# Minibinder variants against a CYTH domain-containing protein

The starting design was an 83-residue minibinder that sat against its target, a CYTH domain-containing protein, by pairing strand with strand.

Target sequence: MKQEIEIEFKNIVTKEEFDRLRSHFQLTEDQFISQENHYFDTPAFSLKDCGAALRIRSKKDKSVLTLKQPHQEGLLETHEALTNEQAKELRDGSAKIPSTIQQLITDLQVDSHALTYFGTLRTSRAEIPYKNGLLVLDHSFYLGAEDYELEYEVTDANEGAKYFEQLLTELDIKKKPTENKIRRFYKRKYTLMDGE

Starting design: NLEFEVTDENAGRIFERVYEVAQEPASLPEGSHTVIRLNFDPDNASINMEMEFPGDVSLEERQRQLDERMARLREAVAEVAAQ

Predicted starting complex, target first:
């Protein structure tokens, strides 16, 4: 049994603010690692509507199929390791969802045979040790949009809040309510569908 | 997830309480993995709990375990927030 507690602060930033962060920490291009999340849903967005998500995360030479499914106010995760060929076949529609995950989707009352790949959320990420925590700078691309995000992962909330606020103030970064990446991704998808 | 208002006074107490709850004994199957995320958005916080279980654990049992731990966490956070 393994148990983790993650404490994070996050703030969406402008490109100019992101560039100030890069300069402040003297980041180079090779410190940014690309990660892709390929998302699947039905044409009616049945998984999203029930609070679930299905994705293939590809990083370097590894791919993992992940189902996140809701229960009450929590989430259950199920992972399936994929070969590169399996990941490709799922994305192009030539293969079926693995039977374990297929059954879980059916239990959610979602037609697993109607699932299709609908978009990729690509993130270029740099991670920096900072005052006993970890800063994360994300440049994300999805469905013709892009945005920039700063996160600060810590083990002490009071120190973390103090240091995060000090950093934002030092670099003249405005505090902003920030939705998680997948919610921004779905909002973009809905916007594109409404604009048809 | 659980959403609540954050103040300078209660943030530290909430984290200490969540940490204590997370360390409480639990009869979880071997190979289980739990992540409790506390996310701070300028004036609010949220707590998400995500659990992964070995493949031989039934969906019903996974749901029961998640419900039990989430209820405990909600109770603990509500107690601190009422102060």
């Amino acid at each position: 049994m393994k148990q983790e507690i993650e404490i994070e602060f996050k703030n969406i930033v402008t490109k100019e603010e992101f560039d100030r962060l890069r300069s402040h920490f003297q980041l180079t291009e090779d410190q940014f690692i690309s990660q892709e999340n390929h998302y699947f849903d039905t044409p009616a967005f049945s998984l999203k509507d029930c609070g679930a998500a299905l994705r293939i995360r590809s990083k370097k030479d590894k791919s993992v199929l992940t189902l996140k499914q809701p229960h009450q106010e929590g989430l259950l995760e199920t992972h399936e390791a994929l070969t590169n060929e399996q990941a490709k076949e799922l994305r192009d529609g030539s293969a079926k969802i693995p039977s374990t995950i297929q059954q879980l989707i059916t239990d959610l009352q979602v037609d697993s045979h109607a699932l299709t790949y609908f978009g990729t959320l690509r993130t270029s990420r740099a991670e920096i040790p900072y005052k006993n925590g970890l800063l994360v700078l994300d440049h994300s691309f999805y469905l013709g949009a892009e945005d920039y995000e700063l996160e600060y992962e810590v083990t002490d909330a009071n120190e973390g809040a103090k240091y995060f606020e000090q950093l934002l103030t030092e670099l003249d970064i405005k505090k902003k309510p920030t939705e998680n990446k997948i919610r921004r991704f779905y909002k973009r998808k809905y916007t594109l569908m409404d604009g048809e | 997830n659980l959403e609540f208002e954050v103040t300078d006074e209660n943030a530290g107490r909430i984290f200490e309480r969540v940490y204590e709850v997370a360390q409480e004994p639990a009869s979880l199957p071997e190979g289980s993995h739990t992540v409790i995320r506390l996310n701070f958005d300028p004036d609010n916080a949220s707590i998400n709990m995500e659990m992964e279980f070995p493949g031989d654990v039934s969906l019903e049992e996974r749901q029961r375990q998640l419900d039990e731990r989430m209820a405990r966490l909600r109770e603990a956070v509500a107690e601190v927030a009422a102060q």

Binder strand 1 ran along target K2 to K10, and strand 2 paired with target L75 and E77. Binder helix 1 lay over target I5 and I7 and reached A157, while helix 2 covered the target hairpin from H71 to L76. Below, residues belong to the binder unless marked as the target's. Every structure and every verdict on binding came from computation, with nothing measured.

## The paired strands

Round 1 combined N39H in strand 1 with M49L in strand 2, and was predicted to strengthen binding. H39 rested against target E8 as the asparagine had, and L49 kept the main-chain hydrogen bond to target L75. These unchanged contacts did not explain the gain, and neither substitution could be credited alone. Both entered the working design.

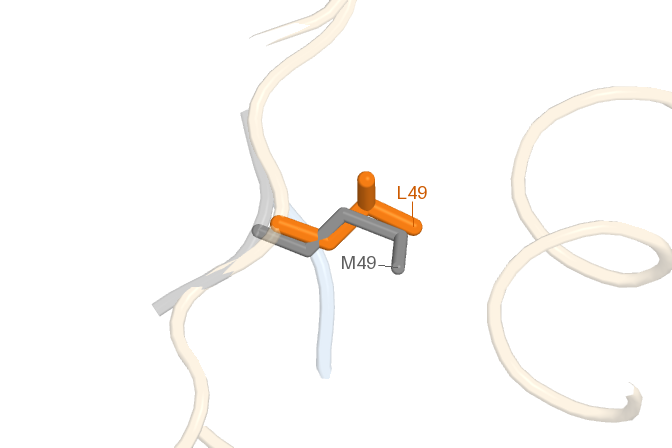
Close-up of M49L, with the old side chain gray and the new one orange; target residues, blue in other close-ups, are too distant to be drawn. Here and below, any dashes link polar atoms that lie close in one sampled model; the text follows the consensus of the predictions, so the two can differ.

## Helix 2 and the target's N-terminus

In round 2, N48W in strand 2 and R62G in helix 2 together came out far behind in the prediction. N48 had only grazed target L75, while R62 had leaned on target L76. The variant could not be placed reliably. A bulky tryptophan may have crowded the strand, or glycine may have loosened the helix, and both were discarded.

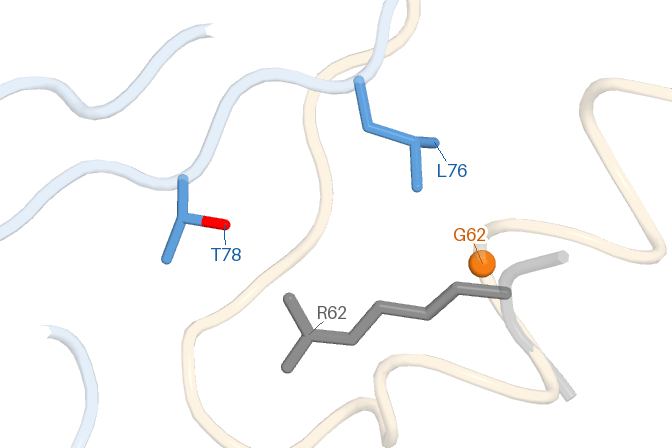
R62G, shown with target L76 and T78.

Round 3, R69M in helix 2, left predicted binding about the same. Arginine had hydrogen-bonded to target Q3, which methionine scarcely reached. Elsewhere, F15 gained contact with target I5 and H33 lost its hydrogen bond to target E4. The arginine's bond seemed dispensable, but the working design kept R69.

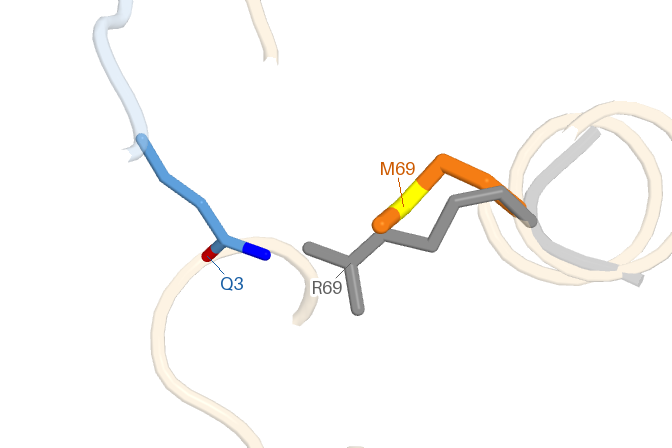
R69M beside target Q3.

With L66R in round 4, the modelled interface deteriorated sharply. This helix 2 leucine had nestled among target H71, G74, L75 and L76, and no dependable binding arrangement emerged with arginine. A long, charged side chain probably fitted poorly in that snug, partly nonpolar site.

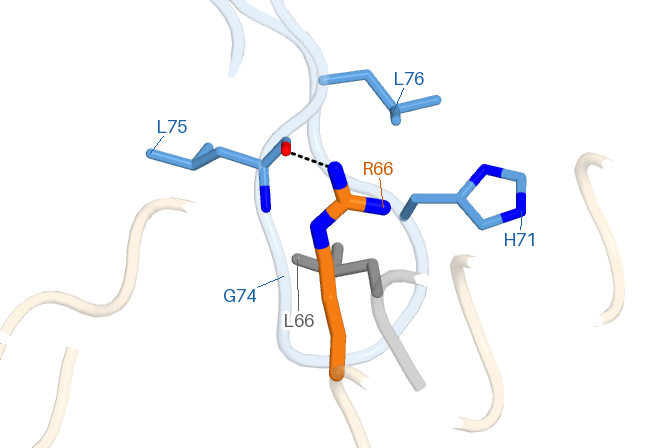
L66R among target H71, G74, L75 and L76.

Round 5 placed L28F in the loop before strand 1, and was expected to reduce affinity greatly. Leucine had lain against target M1, whereas the variant's position on the target was uncertain. Since both side chains are hydrophobic, the ring's size or shape was the likelier problem.

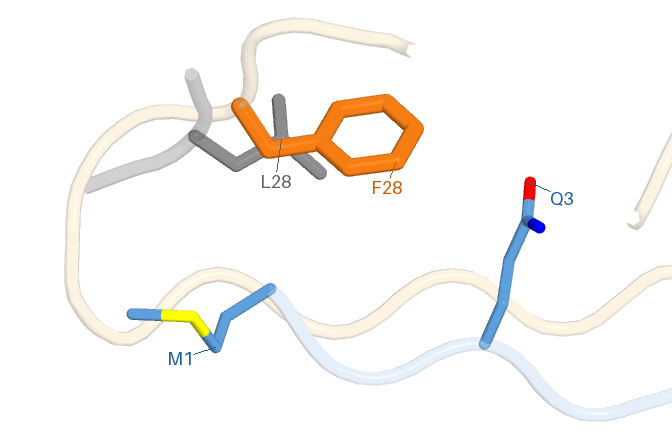
L28F with target M1 and Q3.

Q63L, in round 6, was predicted to weaken binding severely. From helix 2, glutamine had touched target H71, and the leucine variant gave no trustworthy complex. A polar neighbour may have suited that histidine better, although no hydrogen bond between the original pair had been seen.

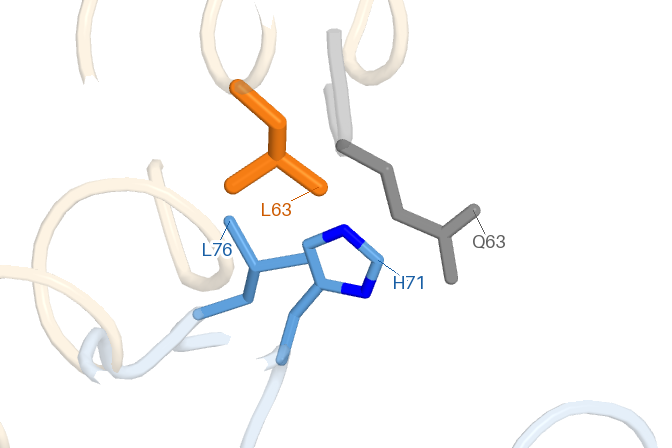
Q63L near target H71 and L76, with the variant laid onto the earlier design's pose.

Round 7 tried L66I, which fell far behind in the prediction. Leucine's fit against target H71 and G74 to L76 gave way to an unreliable model. Isoleucine is similarly hydrophobic but branches closer to the backbone, so this result and L66R together suggested a need for leucine's particular shape. The working design still carried only N39H and M49L.

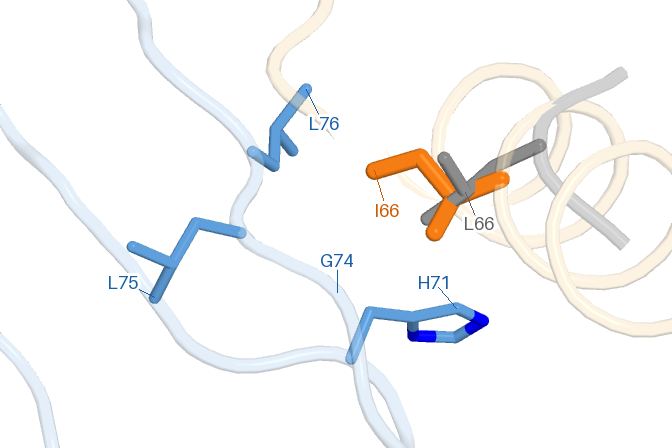
L66I with target H71, G74, L75 and L76.

## Helix 1 and strand 1

Round 8 introduced A11L in helix 1, and the modelled interface improved greatly. Alanine had hardly reached target N158, whereas leucine settled against target A157, plausibly burying more nonpolar surface on that target helix. Farther along, F40 gained a main-chain hydrogen bond to target K10, and D41 and P42 gained contact with target T178 and K176, respectively. Some contacts were lost: H33 with target E4, H39 with target E8, and F40 with target A157. A11L joined the working design.

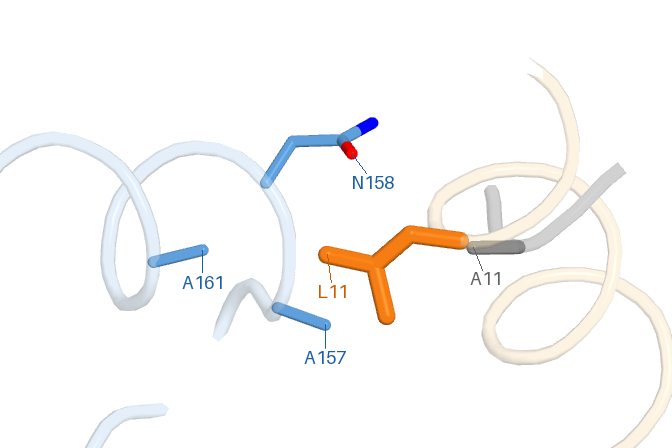
A11L beside target A157, N158 and A161.

In round 9, L38Y in strand 1 was predicted to weaken binding markedly. Leucine had touched target I7 while its backbone paired with target E6 and E8. Tyrosine instead touched target I5 and paired with target E4 and E6, and D41 lost contact with target P177. The pairing had slipped by two residues, perhaps because the ring could not fit in the leucine's space. L38 stayed.

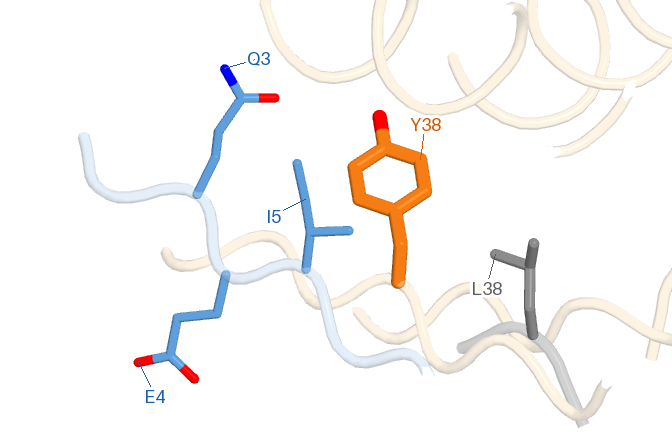
L38Y with target Q3, E4 and I5, the old binder laid onto the new pose.

Round 10 paired G12N in helix 1 with T34A in strand 1, and expected affinity dropped steeply. N12 contacted and hydrogen-bonded to target N158, which glycine had only brushed. A34 kept the backbone pairing with target K2 and E4 but lost threonine's contact with target Q3. Meanwhile, H33 regained its bond to target E4 and D43 left target P177. Crowding at position 12 or lost packing at 34 could have been responsible, and neither substitution was kept.

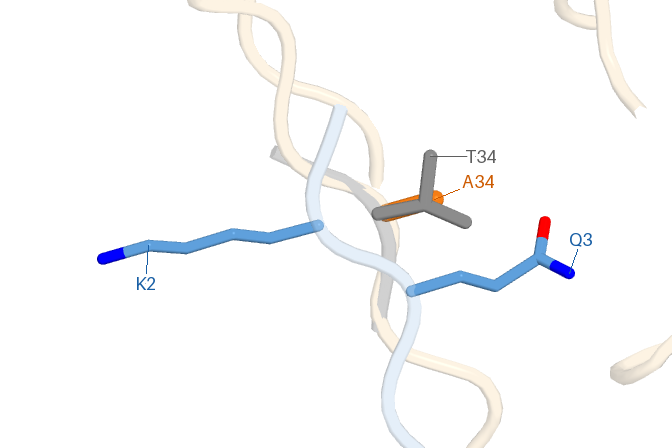
T34A next to target K2 and Q3.

## Around target E73

The loop substitutions L2R and D43V, in round 11, came out far behind in the prediction. R2 formed a salt bridge with target E73, which leucine had scarcely met, and V43 lay against target P177 as aspartate had. R74 added packing against target E73, and H33 bonded to target E4. These apparently favorable contacts did not account for the loss, and the pair was dropped.

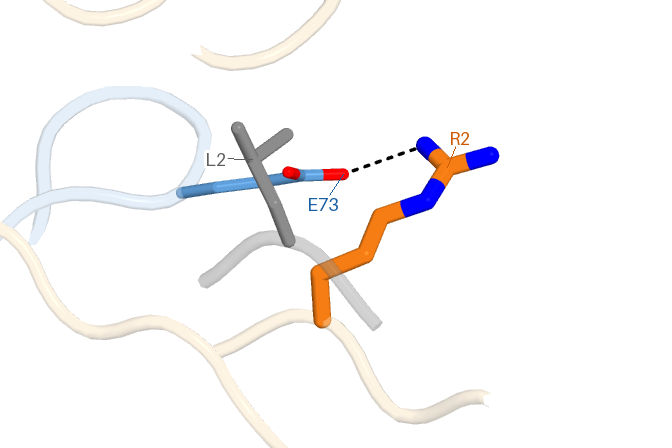
L2R beside target E73.

Round 12, R74Y in helix 2, was expected to reduce affinity. Arginine had formed a salt bridge with target E73, while tyrosine found no lasting partner. H33 and H39 gained contacts with target E4 and E8, respectively, and D43 lost target P177. The missing charge pair was the simplest explanation, and R74 remained.

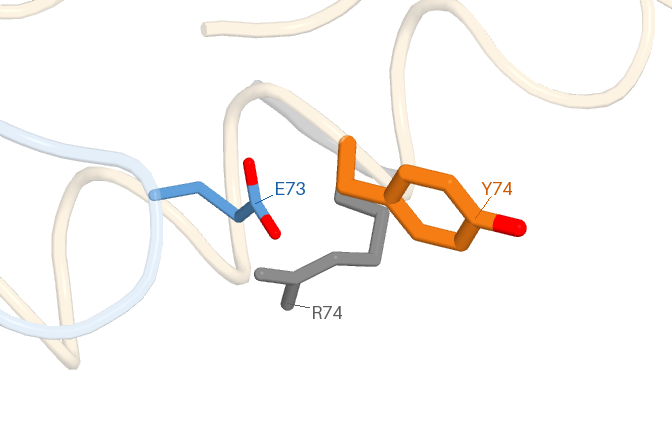
R74Y and target E73.

## Helix 1 near target T155 to A157

F15P in round 13 made little difference to predicted binding. Phenylalanine had spanned target I7, T155, D156 and A157, and proline kept only the first of these. V18 gained contact with target I5 and H39 bonded to target E8, while D41 and D43 lost their holds on target T178 and P177. Proline usually strains a helix, so its tolerance suggested that the aromatic ring had contributed little overall. It was not adopted.

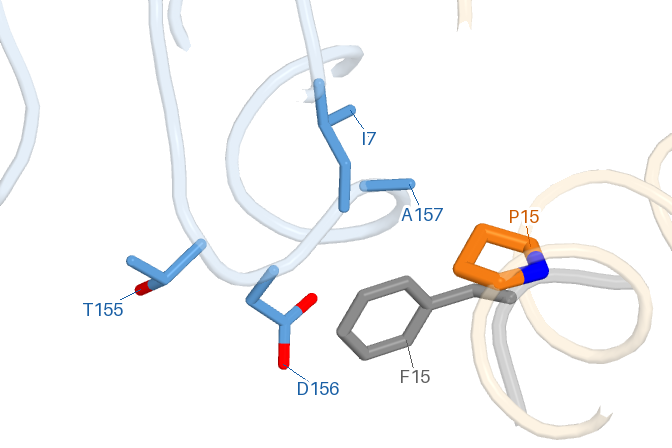
F15P with target I7, T155, D156 and A157.

Round 14 tested F15Q, which came out ahead in the prediction. Glutamine preserved the contact with target I7 and hydrogen-bonded to the backbone of target T155 and A157. Its amide probably satisfied polar groups that phenylalanine could only cover. L11 also reached target N158 and H39 bonded to target E8, although D41 lost its packing against target T178. F15Q was carried forward.

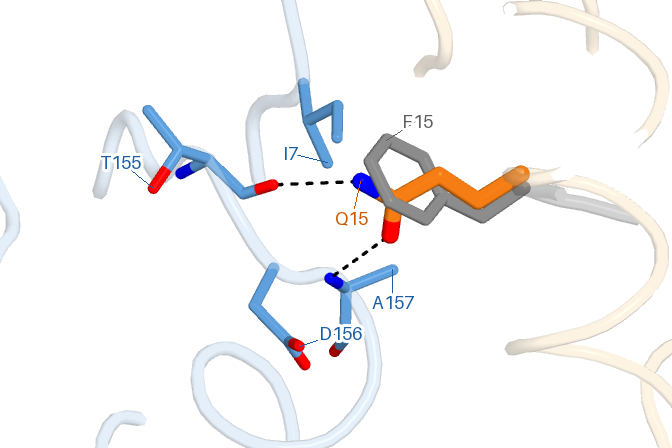
F15Q alongside target I7, T155, D156 and A157.

## Beside target Q3 and H71

In round 15, T34V left the modelled interface about as good as before. Valine retained both the backbone pairing with target K2 and E4 and the contact with target Q3. It shares threonine's branched shape, so the hydroxyl appeared unnecessary. The working design kept T34.

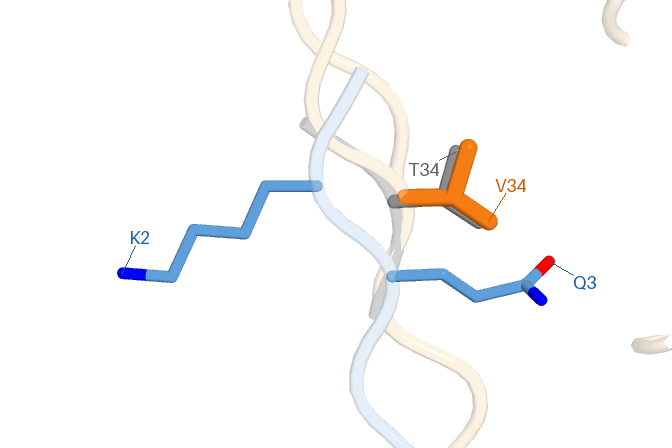
T34V with target K2 and Q3.

With Q63H in round 16, expected affinity held roughly steady. Histidine met target H71 as glutamine had, while E50 lost its packing against target E77. Set beside Q63L, this supported a preference for a polar side chain here. Q63 was retained.

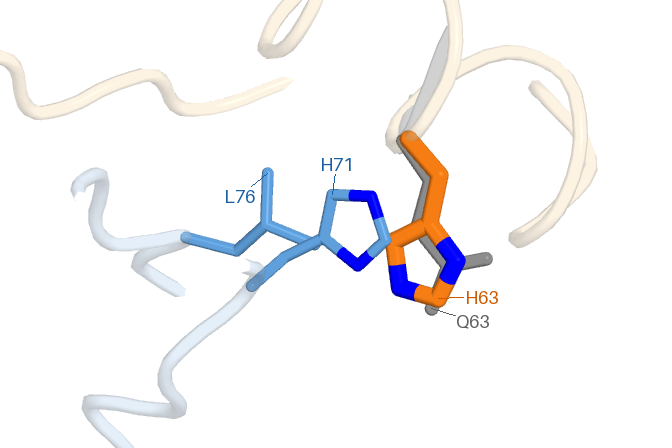
Q63H near target H71 and L76.

## The whole interface

The best design overall was that of round 14, carrying A11L, F15Q, N39H and M49L. Its interface was modelled with confidence, and it was predicted to bind far better than the start.

Final design: NLEFEVTDENLGRIQERVYEVAQEPASLPEGSHTVIRLHFDPDNASINLEMEFPGDVSLEERQRQLDERMARLREAVAEVAAQ

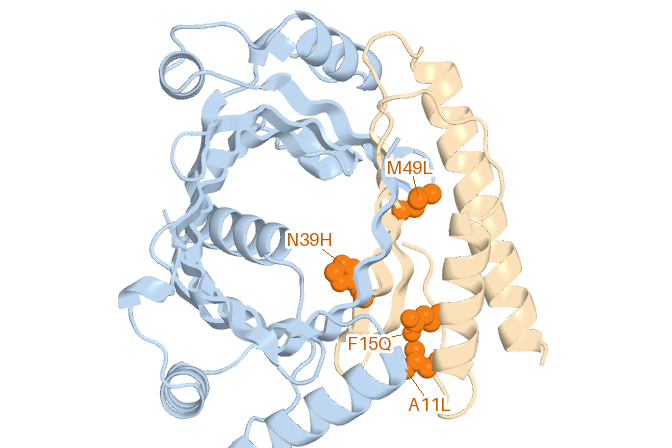
The final complex, with the target pale blue, the binder pale orange and the side chains that differ from the start as orange spheres.

The predictions favored a binder anchored by backbone pairing along target K2 to K10 and L75 to E77, with H39 and L49 supported only as a pair. On helix 1, they preferred a hydrophobic leucine at 11 against target A157, and a glutamine at 15 able to bond to the target backbone. On helix 2, they favored leucine at 66 against the target hairpin, polar glutamine or histidine at 63 beside target H71, and arginine at 74 opposite target E73. Position 34 accepted threonine or valine, and 69 arginine or methionine.

The models argued against aromatic replacements for L28, L38 or R74, against charge or altered branching at 66, and against leucine at 63. N48W with R62G, G12N with T34A, and L2R with D43V were disfavored as pairs. In the last two, an added hydrogen bond or salt bridge was not enough to preserve predicted binding.